The starting design was an antibody Fv that sat against the helices and adjoining loops of a heavy-metal-associated domain-containing protein from Verrucomicrobiota. All structures were modeled, and every binding effect should be read as a prediction drawn from them, not a measurement. Numbering is sequential along each chain.

Target: METNLQNDGTETRRIGIAGMTCEKCVRRVEKALRGVDGVRDVQVDLNSAVATVRFETARTNIASLHEALLQSGYRPSAEMPV

Starting design: VH: QVQLVQSGAEVKKPGSSVKVSCKASGGAFRNLLISWVRQAPGQGLEWMGWISPFLDNTNYAQKFQGRVIITADESSNTAYMELNSLKSEDTAVYYCAKYSFFLDKDYPSIWTAALDIWGQGTMVTVSS VL: DIVLTQTPLSLPVSLGDQASISCRSSQSLLNSYGGNSLHWYLQKPGQSPKLLIYKASNRFSGVPDRFSGSGSGTDFTLKISRVEAEDLGVYFCSQETENFRSTFGAGTKLELK

Here is the predicted structure of the unmutated complex.
Amino acid sequence: METNLQNDGTETRRIGIAGMTCEKCVRRVEKALRGVDGVRDVQVDLNSAVATVRFETARTNIASLHEALLQSGYRPSAEMPV
Amino acid sequence: QVQLVQSGAEVKKPGSSVKVSCKASGGAFRNLLISWVRQAPGQGLEWMGWISPFLDNTNYAQKFQGRVIITADESSNTAYMELNSLKSEDTAVYYCAKYSFFLDKDYPSIWTAALDIWGQGTMVTVSS
Amino acid sequence: DIVLTQTPLSLPVSLGDQASISCRSSQSLLNSYGGNSLHWYLQKPGQSPKLLIYKASNRFSGVPDRFSGSGSGTDFTLKISRVEAEDLGVYFCSQETENFRSTFGAGTKLELK
């Protein structure tokens, strides 16, 4: 289970990203996710094609993060959540 | 509600270029994924490319690679499509349109996208 | 790219008729980033296209219930149960399954006999 509700009102989630093949893609994905109101931290790993995002649950949610990626031309993983 | 308003009709000579504008209102321009689609007279729809304005991320149809340049200006909420080296075959109505995304409420990684808001179109006529 | 083949290319009707339009995809559209990412548009004379059906069978907001979509994988159908004058125009299917690289069918012109 990747949901990690922390004492500061934040949650950490891992999002798989299809089509992320280069460092420029990594920077774009990071910028797209950091642009969502309530995001506190973003780490993007090219090799695993995963973004790890910590966000304030009172201000945003996982669906908003998926939509931000789509609006940027990147595809969240089609895999089902655990 | 997002609205897309395009620049007016243009008449061009072969070998020249055209730059069509698409001004967005009623929403956050940076969050739009904007596609350009053209339609020759009496013909079907042909996708040309898209842009994510916030990231300056673009994707072009192979047919137009090297001839089309899609740009965006966040300060004016306007996307542009420039088509170079015009030929008579490029005579068409040029549309901008934005994607809407339909995410599954239980599984947001399951989604689809469709062009839901279209500009009014810009007629570009290429004639000698 | 994915090729969409529409049939028929022209569909003459009388008002009140049922109409049926086919769209066949060169590749399965199932389970590609949102199930059946096959959409239908109507373009009335002198207007831009308008979205009618998304994801094969879902009516877009404001679309009358006489329009219905069906199909999965490679074969899709749009039906109009009772054609009205406002339904005349050109119908396009489209797909959005790879990096938002849209492709469109050639269109079906629904016109009066």
């Amino acid at each position: 289970m990747e949901t990690n509700l922390q004492n500061d009102g934040t949650e950490t989630r891992r999002i798989g990203i299809a089509g992320m093949t280069c460092e420029k893609c990594v920077r774009r994905v990071e910028k797209a996710l950091r642009g969502v109101d309530g995001v506190r931290d973003v780490q993007v790993d090219l090799n695993s094609a995963v973004a790890t995002v910590r966000f304030e649950t009172a201000r945003t949610n996982i669906a908003s993060l998926h939509e931000a990626l789509l609006q940027s031309g990147y595809r969240p993983s089609a895999e089902m959540p655990v | 509600q997002v609205q897309l308003v395009q620049s007016g009709a243009e008449v061009k000579k072969p070998g020249s270029s055209v730059k069509v504008s698409c001004k967005a209102s009623g929403g956050a321009f940076r969050n739009l994924l904007i596609s350009w689609v053209r339609q020759a007279p009496g013909q079907g729809l042909e996708w040309m490319g898209w842009i994510s304005p916030f990231l300056d991320n673009t994707n072009y149809a192979q047919k137009f690679q090297g001839r089309v340049i899609i740009t965006a200006d966040e300060s004016s909420n306007t996307a542009y499509m420039e088509l170079n080296s015009l030929k008579s075959e490029d005579t068409a109505v040029y549309y901008c349109a934005k994607y809407s995304f339909f995410l599954d409420k239980d599984y947001p990684s399951i989604w689809t996208a469709a062009l839901d808001i279209w500009g009014q179109g810009t007629m570009v006529t290429v004639s000698s | 790219d994915i090729v969409l083949t529409q049939t028929p290319l022209s569909l003459p009707v009388s008002l009140g008729d049922q109409a049926s339009i086919s769209c066949r995809s060169s590749q399965s559209l199932l389970n590609s980033y949102g199930g059946n990412s096959l959409h239908w548009y109507l373009q009335k004379p002198g207007q831009s296209p308008k979205l009618l059906i998304y994801k094969a069978s879902n009516r877009f907001s404001g679309v009358p219930d006489r329009f219905s979509g069906s199909g999965s994988g490679t074969d899709f159908t749009l039906k109009i149960s009772r054609v009205e004058a406002e339904d005349l125009g050109v119908y396009f299917c489209s797909q959005e399954t790879e990096n938002f690289r849209s492709t469109f069918g050639a269109g079906t012109k629904l016109e009066l006999k």

In CDR-H2, heavy-chain Trp50, Ser52, Phe54 and Leu55 covered target Arg28, Lys31, Ser72 and Gly73, while heavy-chain Asn57 and the Asp56 backbone hydrogen-bonded to target Arg28. In CDR-H3, heavy-chain Phe101, Leu103 and Trp111 gathered around target Leu70. Light-chain Phe100 joined that cluster, and light-chain Asn99 hydrogen-bonded to target Arg75. This design was the first reference.

Candidate 1 was heavy-chain Leu32Asp + light-chain Phe100Leu. Predicted affinity stayed about the same, and the reference was kept. Heavy-chain position 32 only grazed target Gln71 with either side chain. The smaller light-chain leucine kept target Gly73 but lost Leu70, suggesting that the ring's extra reach was dispensable here.

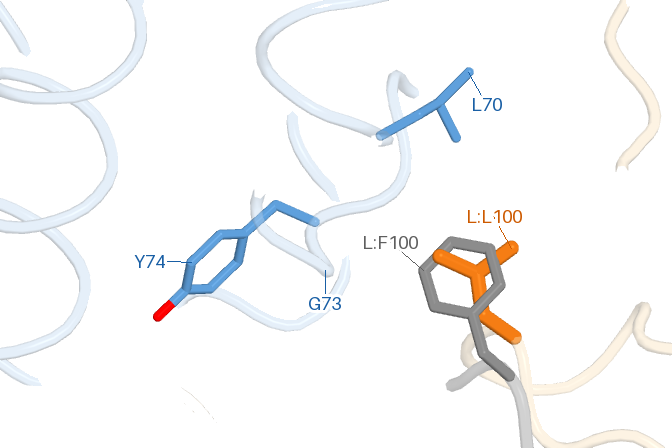
Light-chain Phe100Leu near target Leu70, Gly73 and Tyr74, with the old side chain gray, the new one orange and target residues blue. Throughout, dashed lines are the polar contacts of just the one model drawn; only those that persist from model to model count as bonds in the text.

Candidate 2, heavy-chain Trp50Asn + Leu103Met, came out impaired in modeled binding and was dropped. The tryptophan had rested on target Gly73, and the leucine on target His66 and Leu70. No reliable pose emerged. Glycine leaves backbone exposed for a broad ring to cover, which asparagine could hardly do, although the methionine may also have contributed.

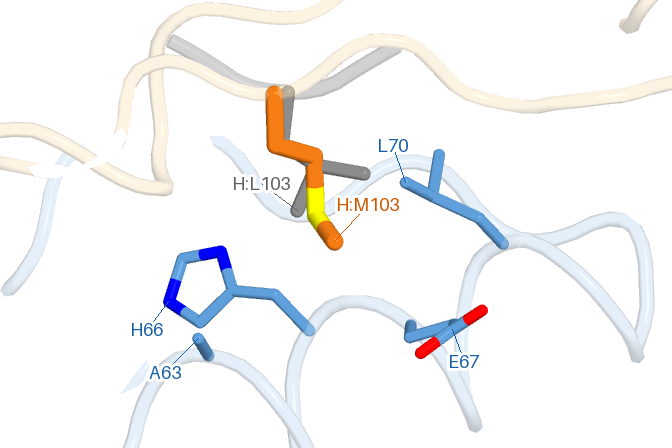
Heavy-chain Leu103Met beside target Ala63, His66, Glu67 and Leu70.

In candidate 3, heavy-chain Ser52Leu + Trp111Phe was predicted to hinder binding severely. The serine had fitted against target Ser72, and the tryptophan against target Leu70 and Arg75. The variant could not be placed with confidence. Crowding at the first site and reduced ring surface at the second were both plausible causes.

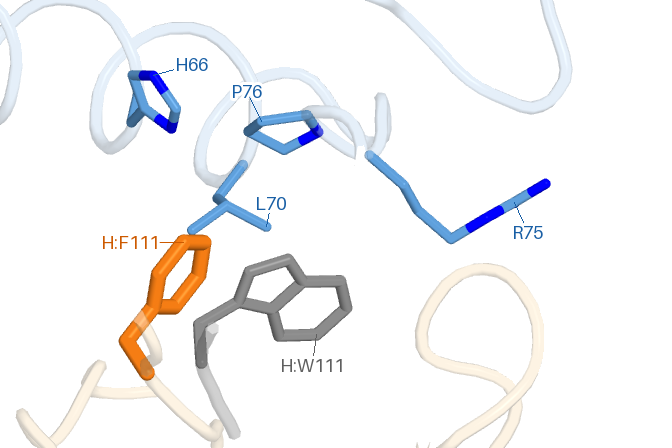
Heavy-chain Trp111Phe laid onto the reference pose, with target His66, Leu70, Arg75 and Pro76.

Candidate 4 carried heavy-chain Ser52Arg + Phe54Tyr. Its computed affinity appeared far lower than the reference's. The original residues had touched target Ser72 and Lys31, respectively, and the new pose was uncertain. A long, positive arginine may have been hard to accommodate near target Arg28 and Lys31, but its effect was not isolated.

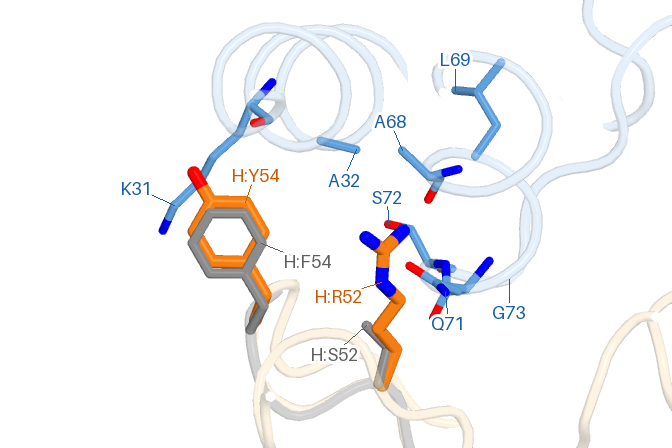
Heavy-chain Ser52Arg + Phe54Tyr laid onto the reference pose, near target Lys31, Ala32, Gln71 and Ser72.

In candidate 5, heavy-chain Phe101Val + light-chain Asn99Val, predicted recognition of the target was much poorer than in the reference. The phenylalanine had lain against target Leu70 and Gln71, and the asparagine had hydrogen-bonded to target Arg75. Valine offers neither the ring's reach nor the amide's polarity, which might explain why no convincing complex formed.

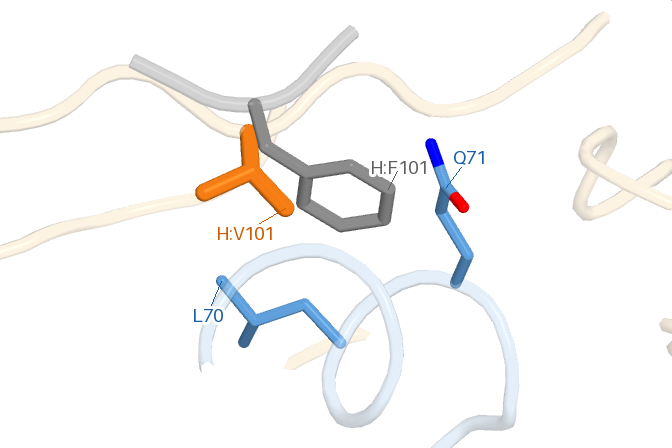
Heavy-chain Phe101Val laid onto the reference pose, beside target Leu70 and Gln71.

Candidate 6 was heavy-chain Pro108Asn + light-chain Tyr33Glu. Predicted affinity held roughly level, so the reference stood. The proline's contacts with target Ala63 and His66 disappeared, and light-chain position 33 remained unengaged. Other losses were perhaps offset by new packing, including heavy-chain Asn31 on target Gln71 and heavy-chain Leu33 on target Gly73.

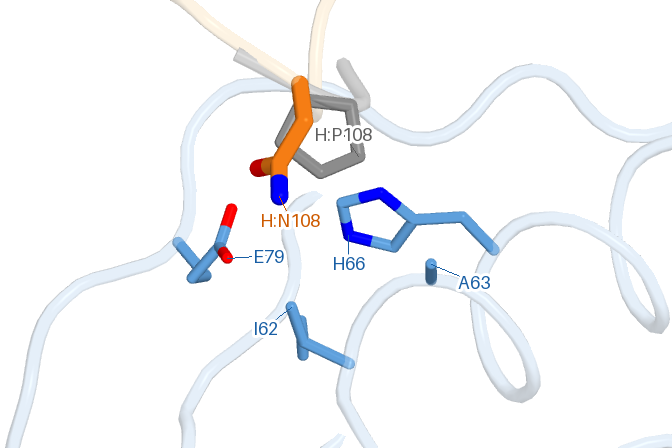
Heavy-chain Pro108Asn with target Ile62, Ala63, His66 and Glu79.

Candidate 7, heavy-chain Ser52Gly + Pro108Phe, was essentially unchanged in modeled binding and was not adopted. The glycine only brushed target Gln71, and the phenylalanine target Glu79, in place of the old contacts with target Ser72, Ala63 and His66. Heavy-chain Asn31 and Leu33 again gained packing. The proline seemed dispensable, and a very small residue at heavy-chain position 52 tolerable.

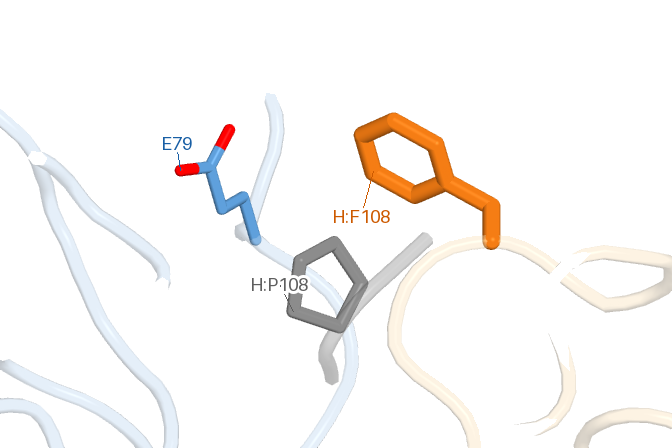
Heavy-chain Pro108Phe near target Glu79, with the old binder laid onto the new pose.

In candidate 8, heavy-chain Phe54Gln + Asn57Leu was expected to hinder binding greatly. The phenylalanine had leaned on target Lys31, while the asparagine had hydrogen-bonded to target Arg28 and the Ser72 backbone. No trustworthy pose remained. Losing a ring against the lysine's hydrocarbon stem may have mattered, but the two replacements could not be separated.

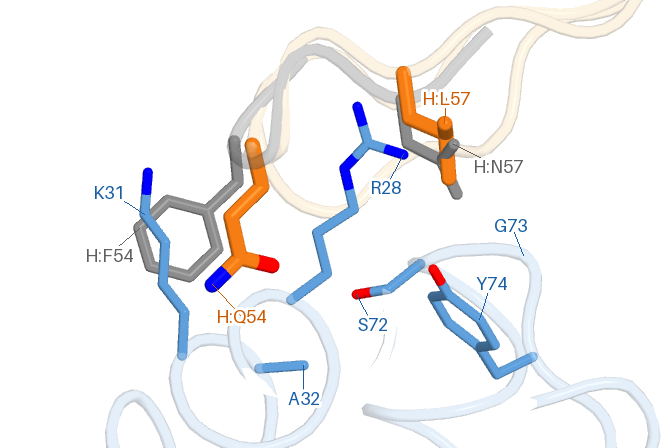
Heavy-chain Phe54Gln + Asn57Leu near target Arg28, Lys31, Ser72 and Tyr74.

Candidate 9 carried light-chain Tyr33Trp + Glu98Tyr. Its computed affinity appeared higher, and it became the reference. Neither position held a stable target contact before or after. The pair added aromatic surface and removed a negative charge, but direct contacts did not explain the gain.

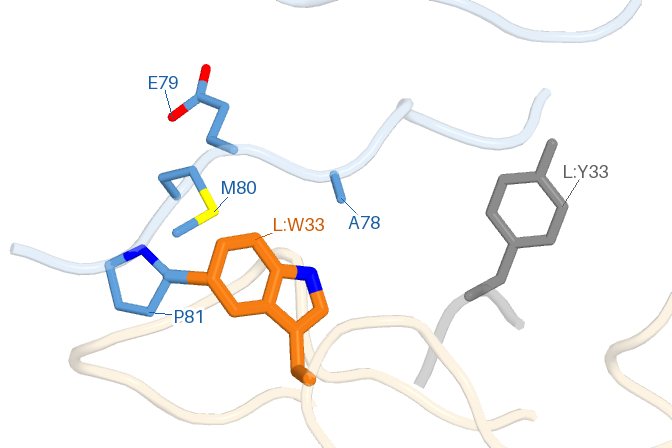
Light-chain Tyr33Trp near target Ala78, Glu79, Met80 and Pro81, with the old binder laid onto the new pose.

In candidate 10, heavy-chain Tyr107Phe + light-chain Phe100Trp, predicted recognition was poorer than in the reference. Heavy-chain position 107 stayed unengaged, and the tryptophan met the same target residues as the phenylalanine had: Leu70, Gly73 and Arg75. Heavy-chain Asn57, however, lost its packing against target Tyr74. The larger ring may have disturbed the neighboring fit.

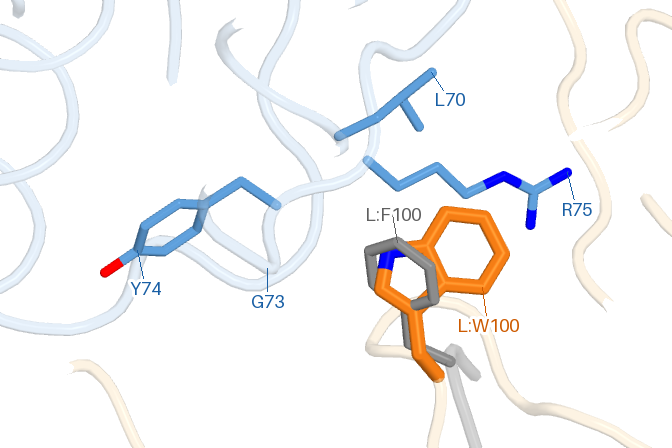
Light-chain Phe100Trp among target Leu70, Gly73, Tyr74 and Arg75.

Candidate 11 was heavy-chain Asn57Phe + light-chain Tyr98His. Predicted affinity went up, and both replacements were carried forward. The phenylalanine gave up the asparagine's hydrogen bonds but still lay against target Arg28, while the histidine made no lasting contact. The pose shifted, moving heavy-chain Phe54 from target Lys31 to Ala32 and Ala68, and bringing heavy-chain Asn31 onto target Gln71. Aromatic rings pair well with arginine, so that pairing or the new seating may have outweighed the lost bonds.

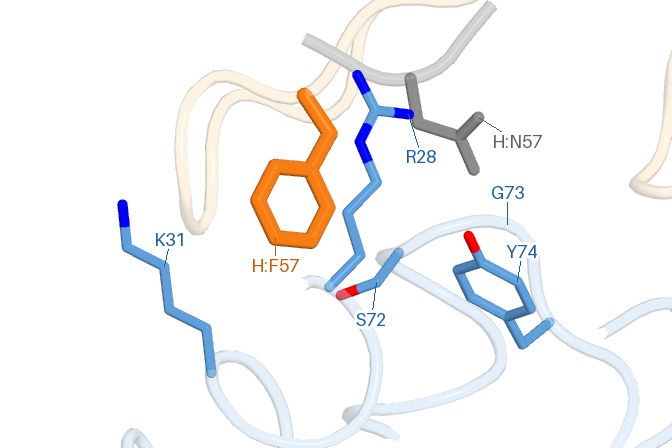
Heavy-chain Asn57Phe beside target Arg28, Lys31, Ser72 and Tyr74.

Candidate 12, heavy-chain Leu55Gln + Leu115Phe, came out improved in modeled binding and became the reference. Where the leucine had touched target Lys31 and Ala32, the glutamine hydrogen-bonded to the target's Arg28 backbone and to Ser72, packing against both. Heavy-chain Phe54 returned to target Lys31, and heavy-chain position 115 had no persistent contact in either form. An amide bridging two target helices was the likeliest explanation, though an indirect effect of the second replacement remained possible.

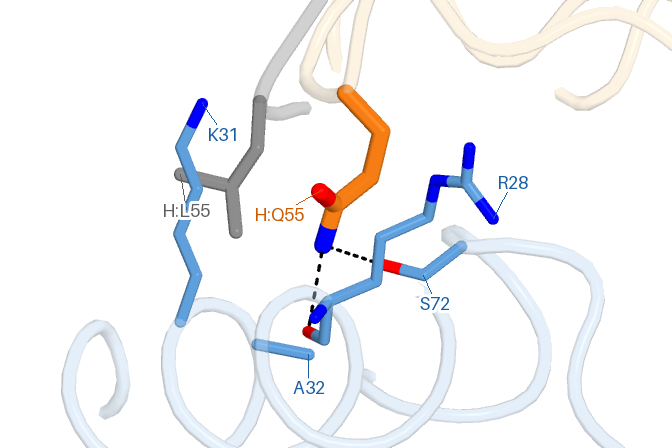
Heavy-chain Leu55Gln with target Arg28, Lys31, Ala32 and Ser72.

In candidate 13, heavy-chain Ser100Ala + light-chain His98Tyr was predicted to hinder binding. The histidine had skimmed target Arg75, whereas the tyrosine reached target Ala18 and Gly19. Heavy-chain position 100 stayed unengaged. Meanwhile, heavy-chain Phe54 lost target Lys31, and heavy-chain Gln55 lost its bond to the target Arg28 backbone. The added packing apparently did not repay those losses.

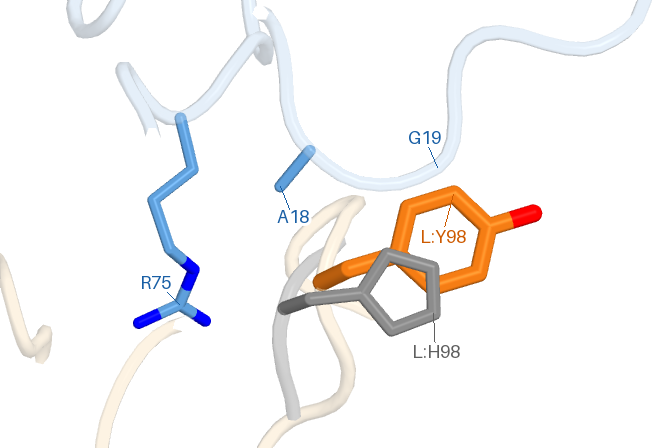
Light-chain His98Tyr near target Ala18, Gly19 and Arg75.

Candidate 14 carried heavy-chain Ser52Arg + light-chain Phe100Trp. Its computed affinity seemed far below the reference's. The serine had hydrogen-bonded to the target Gln71 backbone and touched Ser72, while the phenylalanine had nestled among target Leu70, Gly73, Tyr74 and Arg75. No dependable pose was found. Both replacements had already appeared in unfavorable pairs, consistent with limited room at these sites.

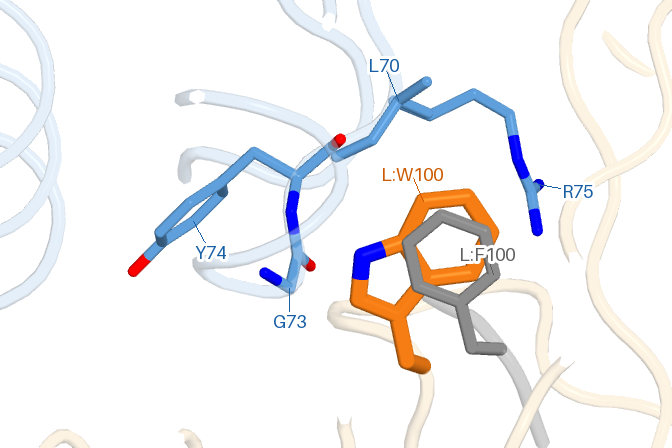
Light-chain Phe100Trp beside target Leu70, Gly73, Tyr74 and Arg75.

In candidate 15, heavy-chain Gln55Tyr + Ser109Leu, predicted recognition fell below that of the reference. The tyrosine bonded to the target Ala32 backbone instead of bridging Arg28 and Ser72, and heavy-chain Phe54 lost target Lys31. The leucine reached target His66, where the serine had only grazed target Ala78. Extra bulk seemed a poor exchange for the glutamine's bonding geometry.

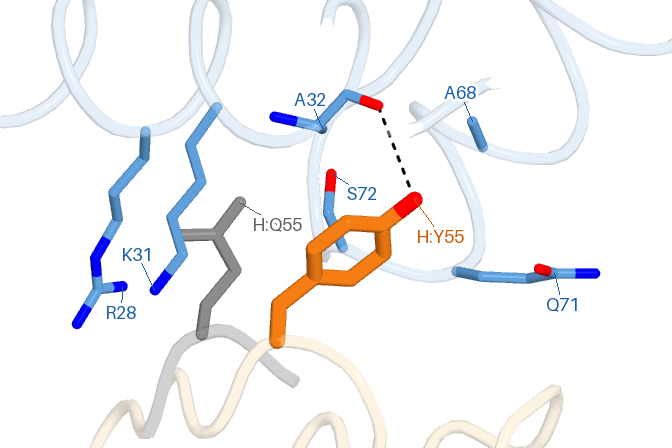
Heavy-chain Gln55Tyr among target Arg28, Lys31, Ala32, Gln71 and Ser72.

Candidate 16 was heavy-chain Asn31Ser + light-chain Thr97Asn. Predicted affinity went down, and the reference was retained. The serine preserved packing against target Gln71, but light-chain position 97 lost its backbone hydrogen bond to target Arg75. Threonine's branched side chain may have held the loop in a shape suited to that bond.

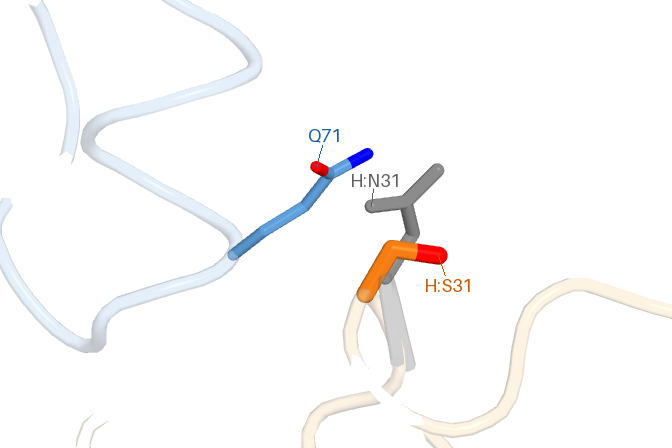
Heavy-chain Asn31Ser next to target Gln71.

Candidate 17, heavy-chain Asn31Leu + Gln55Glu, was heavily impaired in modeled binding. The asparagine had rested on target Gln71, and the glutamine had linked target Arg28 and Ser72. The new pose was unresolved. Glutamate matches glutamine in shape, but it cannot donate a hydrogen bond to a backbone carbonyl and is costly to bury. That offered one explanation, with the leucine's share unknown.

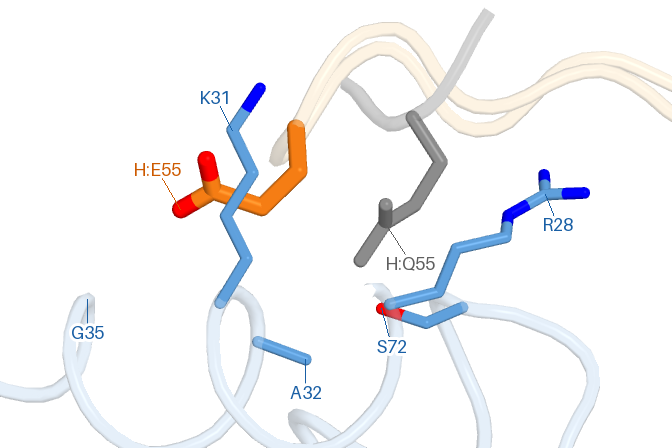
Heavy-chain Gln55Glu near target Arg28, Lys31, Ala32 and Ser72.

In candidate 18, heavy-chain Phe54Tyr + light-chain Asn99Tyr was expected to hinder binding. The heavy-chain tyrosine kept target Lys31 and added a bond to its backbone. The light-chain tyrosine traded a faint touch on target Gly73 for packing on Gly19. Heavy-chain Trp111, however, lost its hydrogen bonds to target His66 and Arg75, which may have outweighed the gains.

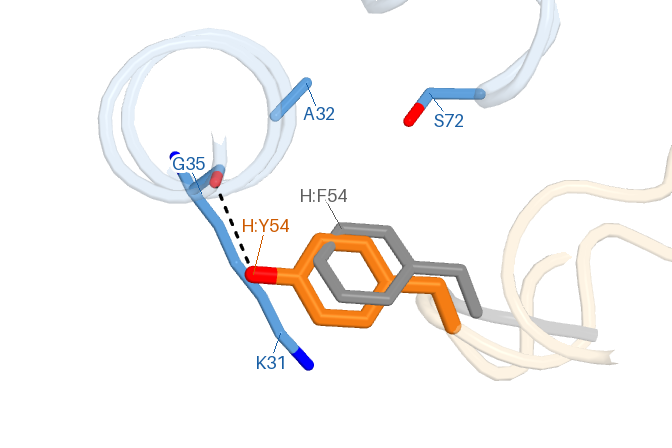
Heavy-chain Phe54Tyr with target Lys31, Ala32, Gly35 and Ser72.

The best design was candidate 12, with a confidently modeled interface and far better predicted binding than the start. It carried heavy-chain Leu55Gln + Asn57Phe + Leu115Phe and light-chain Tyr33Trp + Glu98His.

Final design: VH: QVQLVQSGAEVKKPGSSVKVSCKASGGAFRNLLISWVRQAPGQGLEWMGWISPFQDFTNYAQKFQGRVIITADESSNTAYMELNSLKSEDTAVYYCAKYSFFLDKDYPSIWTAAFDIWGQGTMVTVSS VL: DIVLTQTPLSLPVSLGDQASISCRSSQSLLNSWGGNSLHWYLQKPGQSPKLLIYKASNRFSGVPDRFSGSGSGTDFTLKISRVEAEDLGVYFCSQETHNFRSTFGAGTKLELK

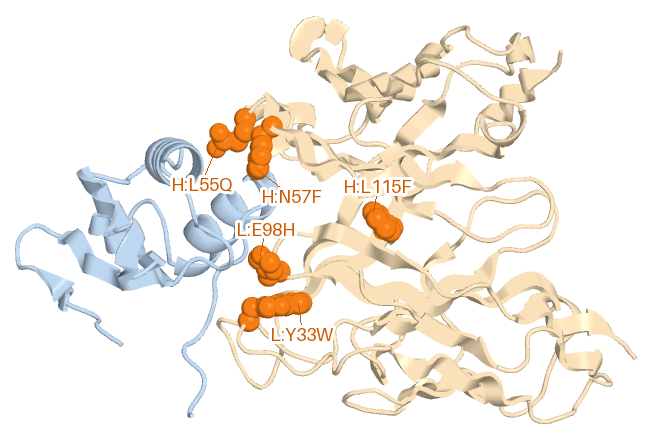
The whole final complex, with the target pale blue, the binder pale orange and side chains that differ from the start as orange spheres.

The predictions favored aromatic cover over the target stretch from Leu70 to Pro76, supplied by heavy-chain Trp50, Phe101 and Trp111 and light-chain Phe100. Toward target Arg28 and Lys31, they favored phenylalanines at heavy-chain positions 54 and 57, with a neutral glutamine at 55 bridging to target Ser72 and a small residue at 52. Heavy-chain Asn31 and Leu33 added packing on target Gln71 and Gly73. Target Arg75 was held by a salt bridge from light-chain Glu96, a backbone bond from light-chain Thr97 and packing from light-chain Trp33.

Because replacements came in pairs, these preferences remained inferences. The predictions argued against bulk at heavy-chain position 52, glutamate or tyrosine at heavy-chain 55, tryptophan at light-chain 100, and shrinking the heavy-chain interface aromatics. They also disfavored new contacts at the rim when these came at the expense of the hydrogen bonds made by heavy-chain Gln55 or Trp111.